Engineer: The target is an SCO family protein from Thalassolituus: MLKGWLILTLLLLSACDNSPTAGNQFSPLPQTRAEAEQLRQLSLKTTAGERHLSDFDNQLLLLFFGFSHCPDICPTTLMNVSKALQQLPAETIRQVQPLFITVDPERDSIDELRPYTRHFHTAIIGVQPDAEQLQQLTKFFGIYYRKVVQEGALEYSMDHSAQLLLSSSYGQMLGVLDPHMPADELAQWIQGAVARLHD

The starting design is an 85-residue minibinder: QKLSKEEAKQLVYEFVKKSNKLAAEAEDQPKEKIEEIKEQLKKEFLKTAEEIKKGMTPEEAKDILMMLGSYDYNTNRFLDYQENQ

Modelled complex:
Amino acid sequence: MLKGWLILTLLLLSACDNSPTAGNQFSPLPQTRAEAEQLRQLSLKTTAGERHLSDFDNQLLLLFFGFSHCPDICPTTLMNVSKALQQLPAETIRQVQPLFITVDPERDSIDELRPYTRHFHTAIIGVQPDAEQLQQLTKFFGIYYRKVVQEGALEYSMDHSAQLLLSSSYGQMLGVLDPHMPADELAQWIQGAVARLHD
Amino acid sequence: QKLSKEEAKQLVYEFVKKSNKLAAEAEDQPKEKIEEIKEQLKKEFLKTAEEIKKGMTPEEAKDILMMLGSYDYNTNRFLDYQENQ
């Protein structure tokens, strides 16, 4: 019974715009089997065609929520992911599915995501949820995002949680990683999470 | 006393480093140790949140506190999974 209350306390102190395209309130849903099943059945547009999270039931998901117009943290994180993947044995890589999920689906079409993710590593699948799917994914995985319109700026930006998540397709949280983590440490976490997934 | 957005983000990343160390300490540990780790995480979270709230208006701090909360939430989910193994 000693769980979750820190998040609840923080959320009760904040109020935000509820528009799906403007961001979310960071009001994560409890992870139940029923909610995981609903999420796993979403038909997601990806750079590998339409996919469901249930297509990855035998793999460790390496999730990163970002957007292609991100100037620094997203490309740095994806480069570290690429370096970590290059250190793994082939049999381990086959058990890992990196997903780059855009929080900016209005600008990040599949045609934009495909060259972007491929630049870092061919195993990375780019995911373009629609606005409702983005809300469902971010609430389930505990990700915050918000569109930021800066005074005098020509284009908007996105504030978002830049976590690397190691998860099963049912949302079992097998790792929560620093986006600045060195690639060798990231590779160690991935190997450990693959082992934990199959225990 | 007053924090820029960039300084507040640095406080979040300092928390993230601490949370990753605490999460690593939880691997293969008994429930009592994991509960101790959760208490340490709670103290670090509250300390960081209070520093941000002291240095910024509520409107300025909103997005930063939401990002901090996202990391805390997922780290606790990891610790809960480890505890229930």

How does it sit?

Analyst: The structures are computed, and the binding changes come from a prediction model's assessment of each variant's interface, not from measurement. Binder helix 3 lies across the target's F26, the F140–Y144 stretch and the strand around V176. Binder helix 1 runs past the target's D178 and H180. This design is our initial reference.

Engineer: If the binder carried F45L and K62Y, would it bind more strongly?

Analyst: No, predicted binding stays about the same. Position 45, in helix 2, makes no lasting target contact either way. In helix 3, K62 grazes the target's A15, while tyrosine rests against C16 and hydrogen-bonds to Q25. These contacts bring no evident net gain, so the reference stands.

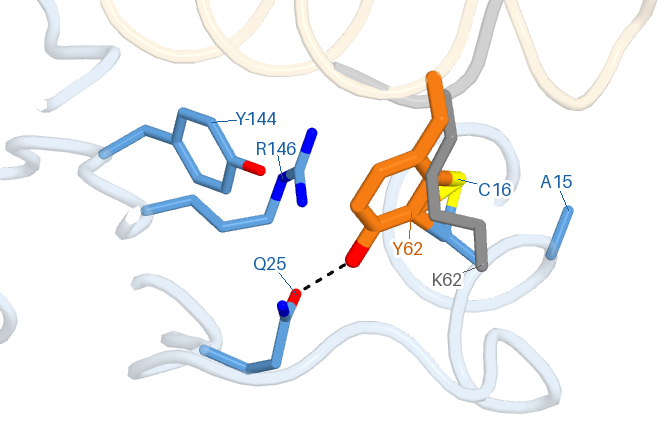
K62Y near target C16 and Q25, with the old side chain gray, the new one orange and target residues blue. Here and below, any dashes link polar atoms that lie close in one sampled model; the text goes by what most predictions agree on, which may be fewer bonds.

Engineer: Characterise the binding outcome of S70G.

Analyst: Severely impaired, by prediction, and not kept. S70, in helix 3, touches the target's F26 and hydrogen-bonds to S161, Q163 and the G142 backbone. With glycine, the binder can't be placed reliably. Losing the hydroxyl probably matters, and glycine may also loosen the helix.

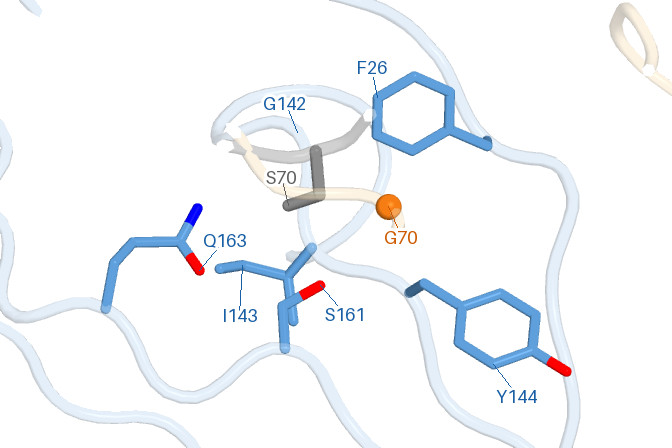
S70G beside target F26, G142, S161 and Q163.

Engineer: How is binding affected by S70L with T75A?

Analyst: Very negatively in the model, so both are dropped. T75 only brushes the target's V176, and the variant has no dependable placement. I suspect leucine, too bulky for serine's polar niche and lacking its hydroxyl, though the changes aren't separated.

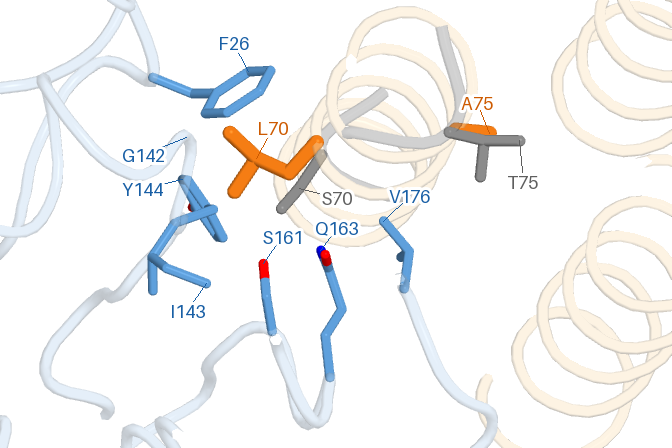
S70L and T75A laid onto the reference pose, near target S161, Q163 and V176.

Engineer: Is V16D harmful or helpful to the complex?

Analyst: It's predicted to be very harmful, and is discarded. V16, in helix 1, lies against the target's D178. Aspartate leaves the binding arrangement uncertain, plausibly because it puts one negative charge beside another.

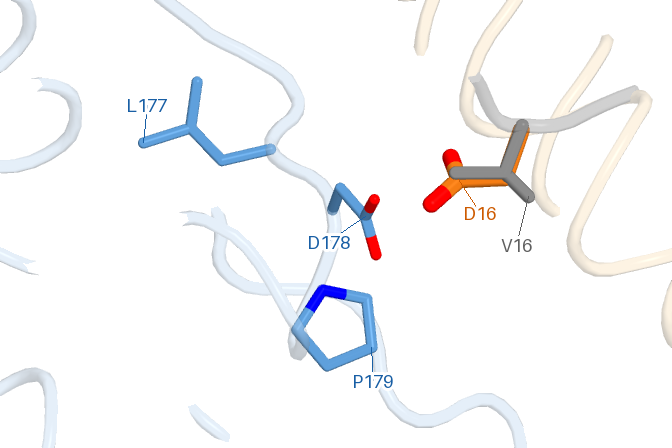
V16D laid onto the reference pose, beside target L177, D178 and P179.

Engineer: Would G69K strengthen binding?

Analyst: Yes, it's expected to, and this design becomes the reference. Glycine in helix 3 hardly reaches the target's F26, whereas lysine leans against it. Its hydrocarbon stem probably covers part of the ring, and replacing glycine may steady the helix.

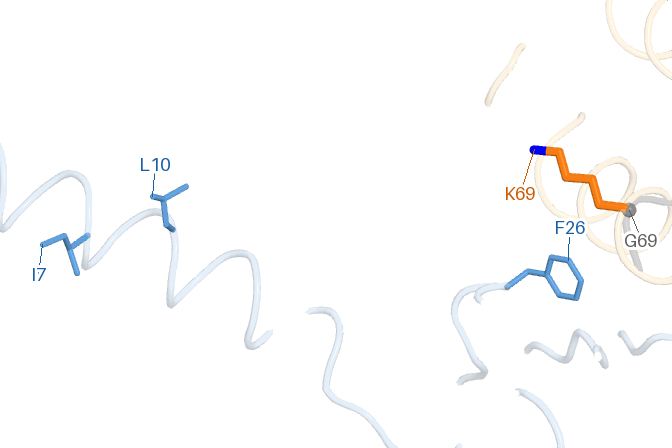
G69K with target I7, L10 and F26.

Engineer: What's the outcome of A23Q?

Analyst: Improved predicted binding, so it joins G69K in the reference. A23, in helix 1, only skims the target's W189. Glutamine contacts W189 and V176 and hydrogen-bonds to the V176 backbone. Its length and amide seem to suit this strand, although neighbouring contacts also rearrange.

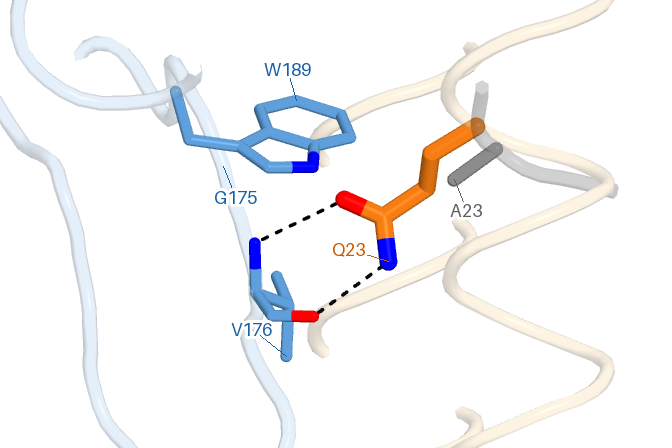
A23Q beside target G175, V176 and W189.

Engineer: How does E27D affect binding?

Analyst: It doesn't really, in the model, so E27 stays. Either acid at this binder loop position forms a salt bridge with the target's R196, suggesting that the shorter reach is enough.

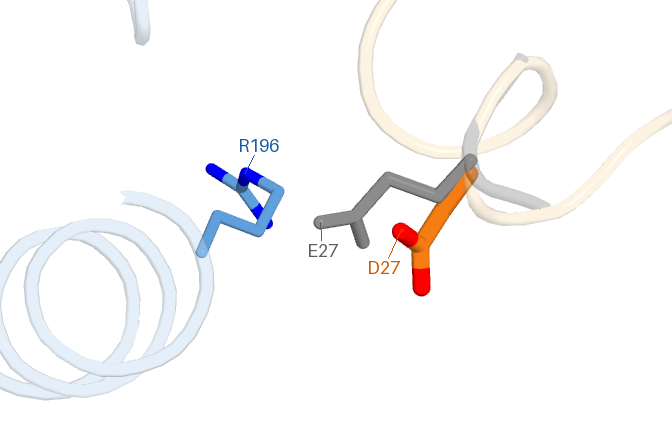
E27D opposite target R196.

Engineer: Does V16F help or harm?

Analyst: Neither; it's predicted to be roughly neutral, and valine stays. Phenylalanine extends valine's contact with the target's D178 to Q163, V176, L177 and P179, while the binder's N20 loses touch with M181. There seems to be room for a ring, but no reward.

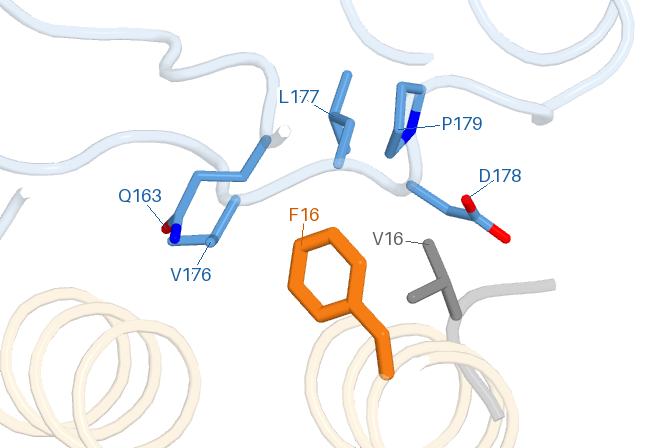
V16F among target Q163 and V176–P179.

Engineer: With Y81W, would the binder hold more tightly?

Analyst: No, modelled binding is similar, and the reference stands. Y81, late in helix 3, rests on the target's Q172. Tryptophan adds G171 and M173 and a hydrogen bond to the G171 backbone. Losses elsewhere, including binder K9's salt bridge to target D159, may offset that.

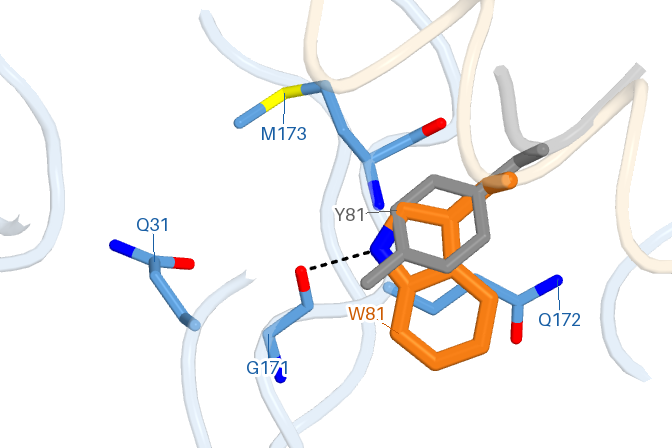
Y81W beside target G171, Q172 and M173.

Engineer: Characterise N20H together with F78H.

Analyst: Impaired predicted binding, so neither is kept. N20, in helix 1, hydrogen-bonds to the target's V176 and D178 backbones; histidine retains only the D178 bond. At 78, in helix 3, histidine keeps phenylalanine's contacts with target M173–G175 and adds backbone hydrogen bonds. Meanwhile, binder Y13 loses P179 and H180. A more polar ring may suit that strand less well, but either change could be responsible.

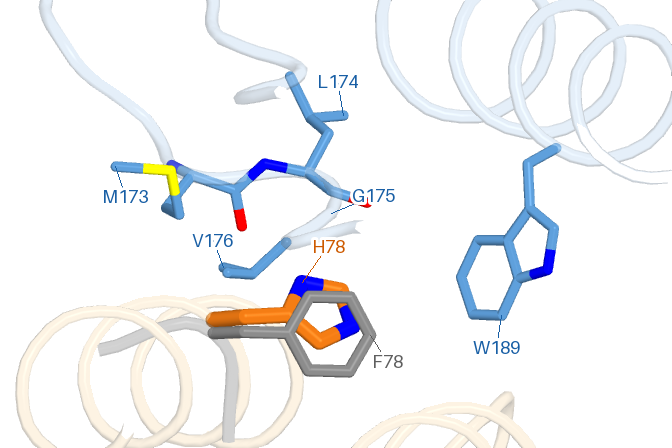
F78H against target M173, L174 and G175.

Engineer: How is binding affected by Y13Q with R77W?

Analyst: Very negatively, the model says, with no trustworthy placement, and the reference stays. Y13, in helix 1, lies against the target's P179 and H180. R77, in helix 3, hydrogen-bonds to Q31 and the F140 backbone. Glutamine lacks the ring and tryptophan can't reproduce arginine's bonding, so either loss might explain it.

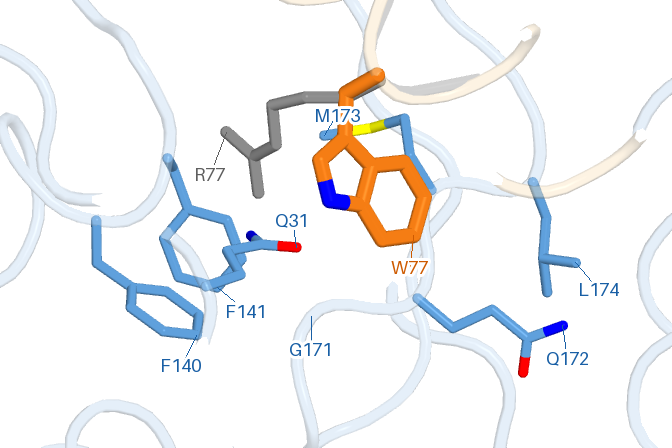
R77W laid onto the reference pose, near target Q31, F140 and M173.

Engineer: Is M66T helpful or harmful?

Analyst: Roughly neutral by prediction, and not adopted. Threonine touches the target's F26 and Y144 as methionine does, so this helix 3 position apparently doesn't need the longer chain.

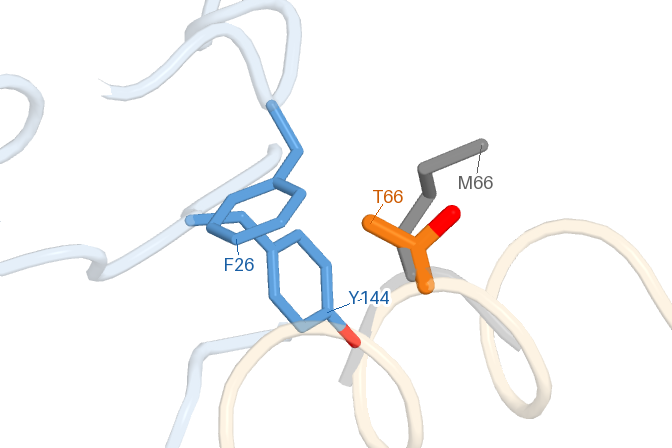
M66T beside target F26 and Y144.

Engineer: Would K69A plus Y71Q make binding stronger?

Analyst: No, it's expected to stay much the same, and the reference holds. Alanine still touches the target's F26. At 71, also in helix 3, glutamine keeps the Q163 contact but loses tyrosine's hydrogen bond to the A162 backbone, and the binder moves somewhat. Lysine's charge may therefore be dispensable, though the paired change clouds that.

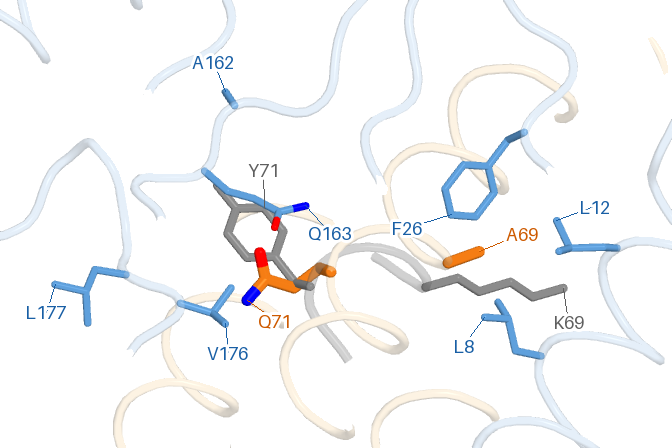
Y71Q and K69A near target F26, A162 and Q163.

Engineer: What outcome does Q85N give?

Analyst: Unchanged predicted binding, so Q85 stays. Neither amide at the binder's tail makes a persistent target contact.

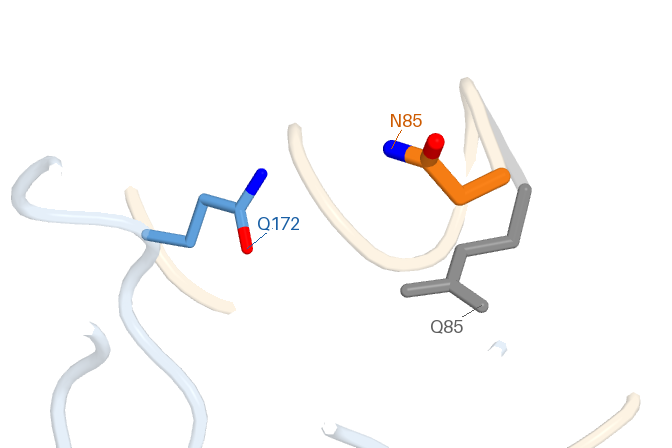
Q85N with target Q172.

Engineer: How does T75M affect binding?

Analyst: Hardly at all in the model, and it isn't kept. Methionine, like threonine, only grazes the target's V176 from helix 3, so its extra length appears unused.

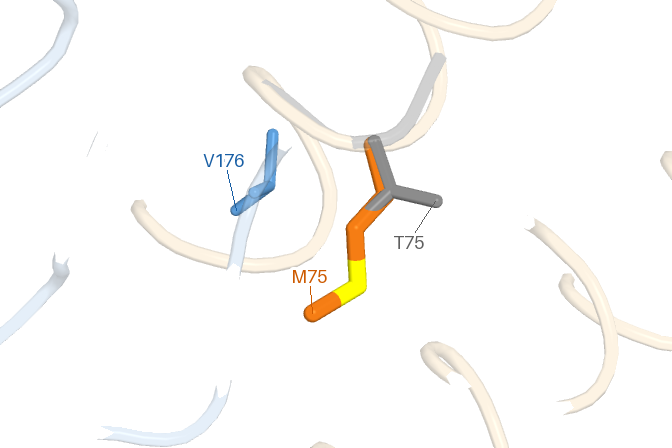
T75M near target V176.

Engineer: Do N20L and Q23W harm or help?

Analyst: They're predicted to harm it greatly, and both are dropped. Leucine gives up asparagine's bonds to the target's V176 and D178 backbones and touches W189. Tryptophan contacts G175, V176 and W189 but loses glutamine's V176 bond. The binder settles differently, and its K9 and E27 salt bridges vanish. Hydrophobic bulk seems a poor substitute for those hydrogen bonds.

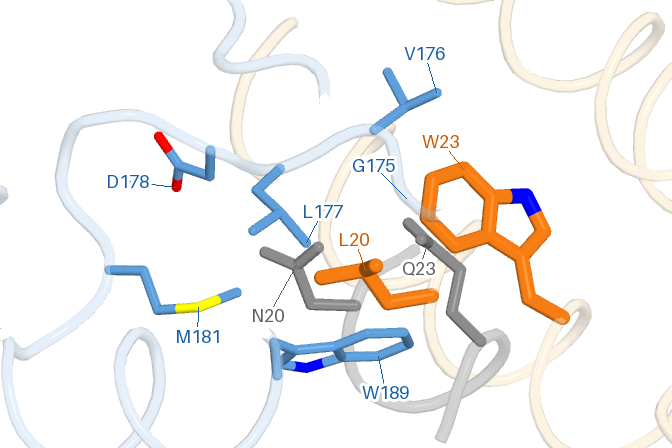
N20L and Q23W beside target V176, D178 and W189.

Engineer: If the binder carried N20Q and Y71A, would binding get stronger?

Analyst: Yes, by prediction, and this becomes the reference. Q20 keeps the hydrogen bond to the target's D178 backbone, loses the V176 one, and lies against L177, D178 and M181. A71 gives up the A162 bond and scarcely reaches Q163. Elsewhere, binder Y13 gains I73 and V16 gains L177. Removing tyrosine may let the binder settle better, but neither change is isolated. Histidine at 20 made the same contacts as glutamine, so those alone don't explain the gain.

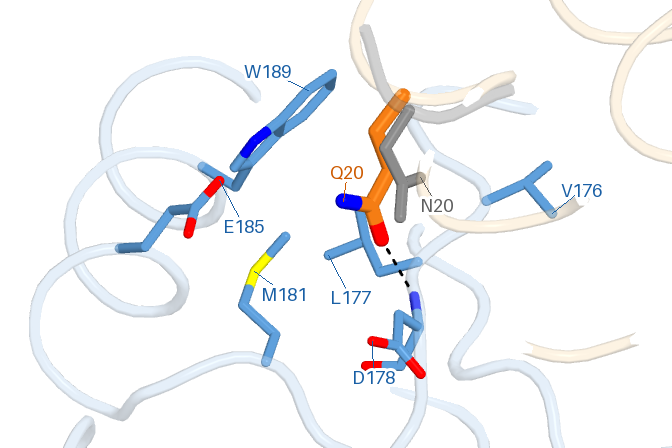
N20Q beside target L177, D178 and M181.

Engineer: Which design is best overall?

Analyst: That one, carrying N20Q, A23Q, G69K and Y71A. Its interface is confidently modelled, and its predicted binding is far better than the starting design's.

Its sequence is: QKLSKEEAKQLVYEFVKKSQKLQAEAEDQPKEKIEEIKEQLKKEFLKTAEEIKKGMTPEEAKDILMMLKSADYNTNRFLDYQENQ

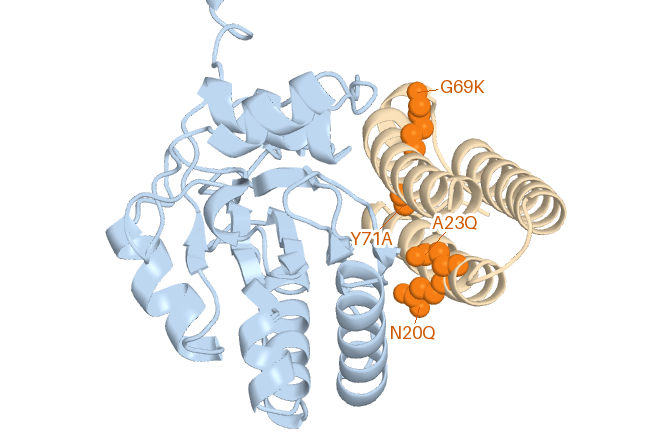
The final complex, with the target pale blue, the binder pale orange and side chains that differ from the start as orange spheres.

Engineer: So what does this target want from a binder?

Analyst: On binder helix 3, the predictions favor a small hydroxyl at 70, bonding to the target's G142, S161 and Q163, and a side chain at 69 that reaches F26. They support keeping R77 and F78 against the M173 region, though both were only changed in pairs. Binder D63, Y73 and N74 also carry the interface but were never varied.

On helix 1, they favor amides at 20 and 23 that bond to the target's D178 and V176 backbones, a nonpolar residue at 16 and, tentatively, a ring at 13. Avoid an acid at 16, glycine or probably leucine at 70, and paired hydrophobic replacements at 20 and 23. Extra bulk at 16, 75 or 81 brings no predicted gain.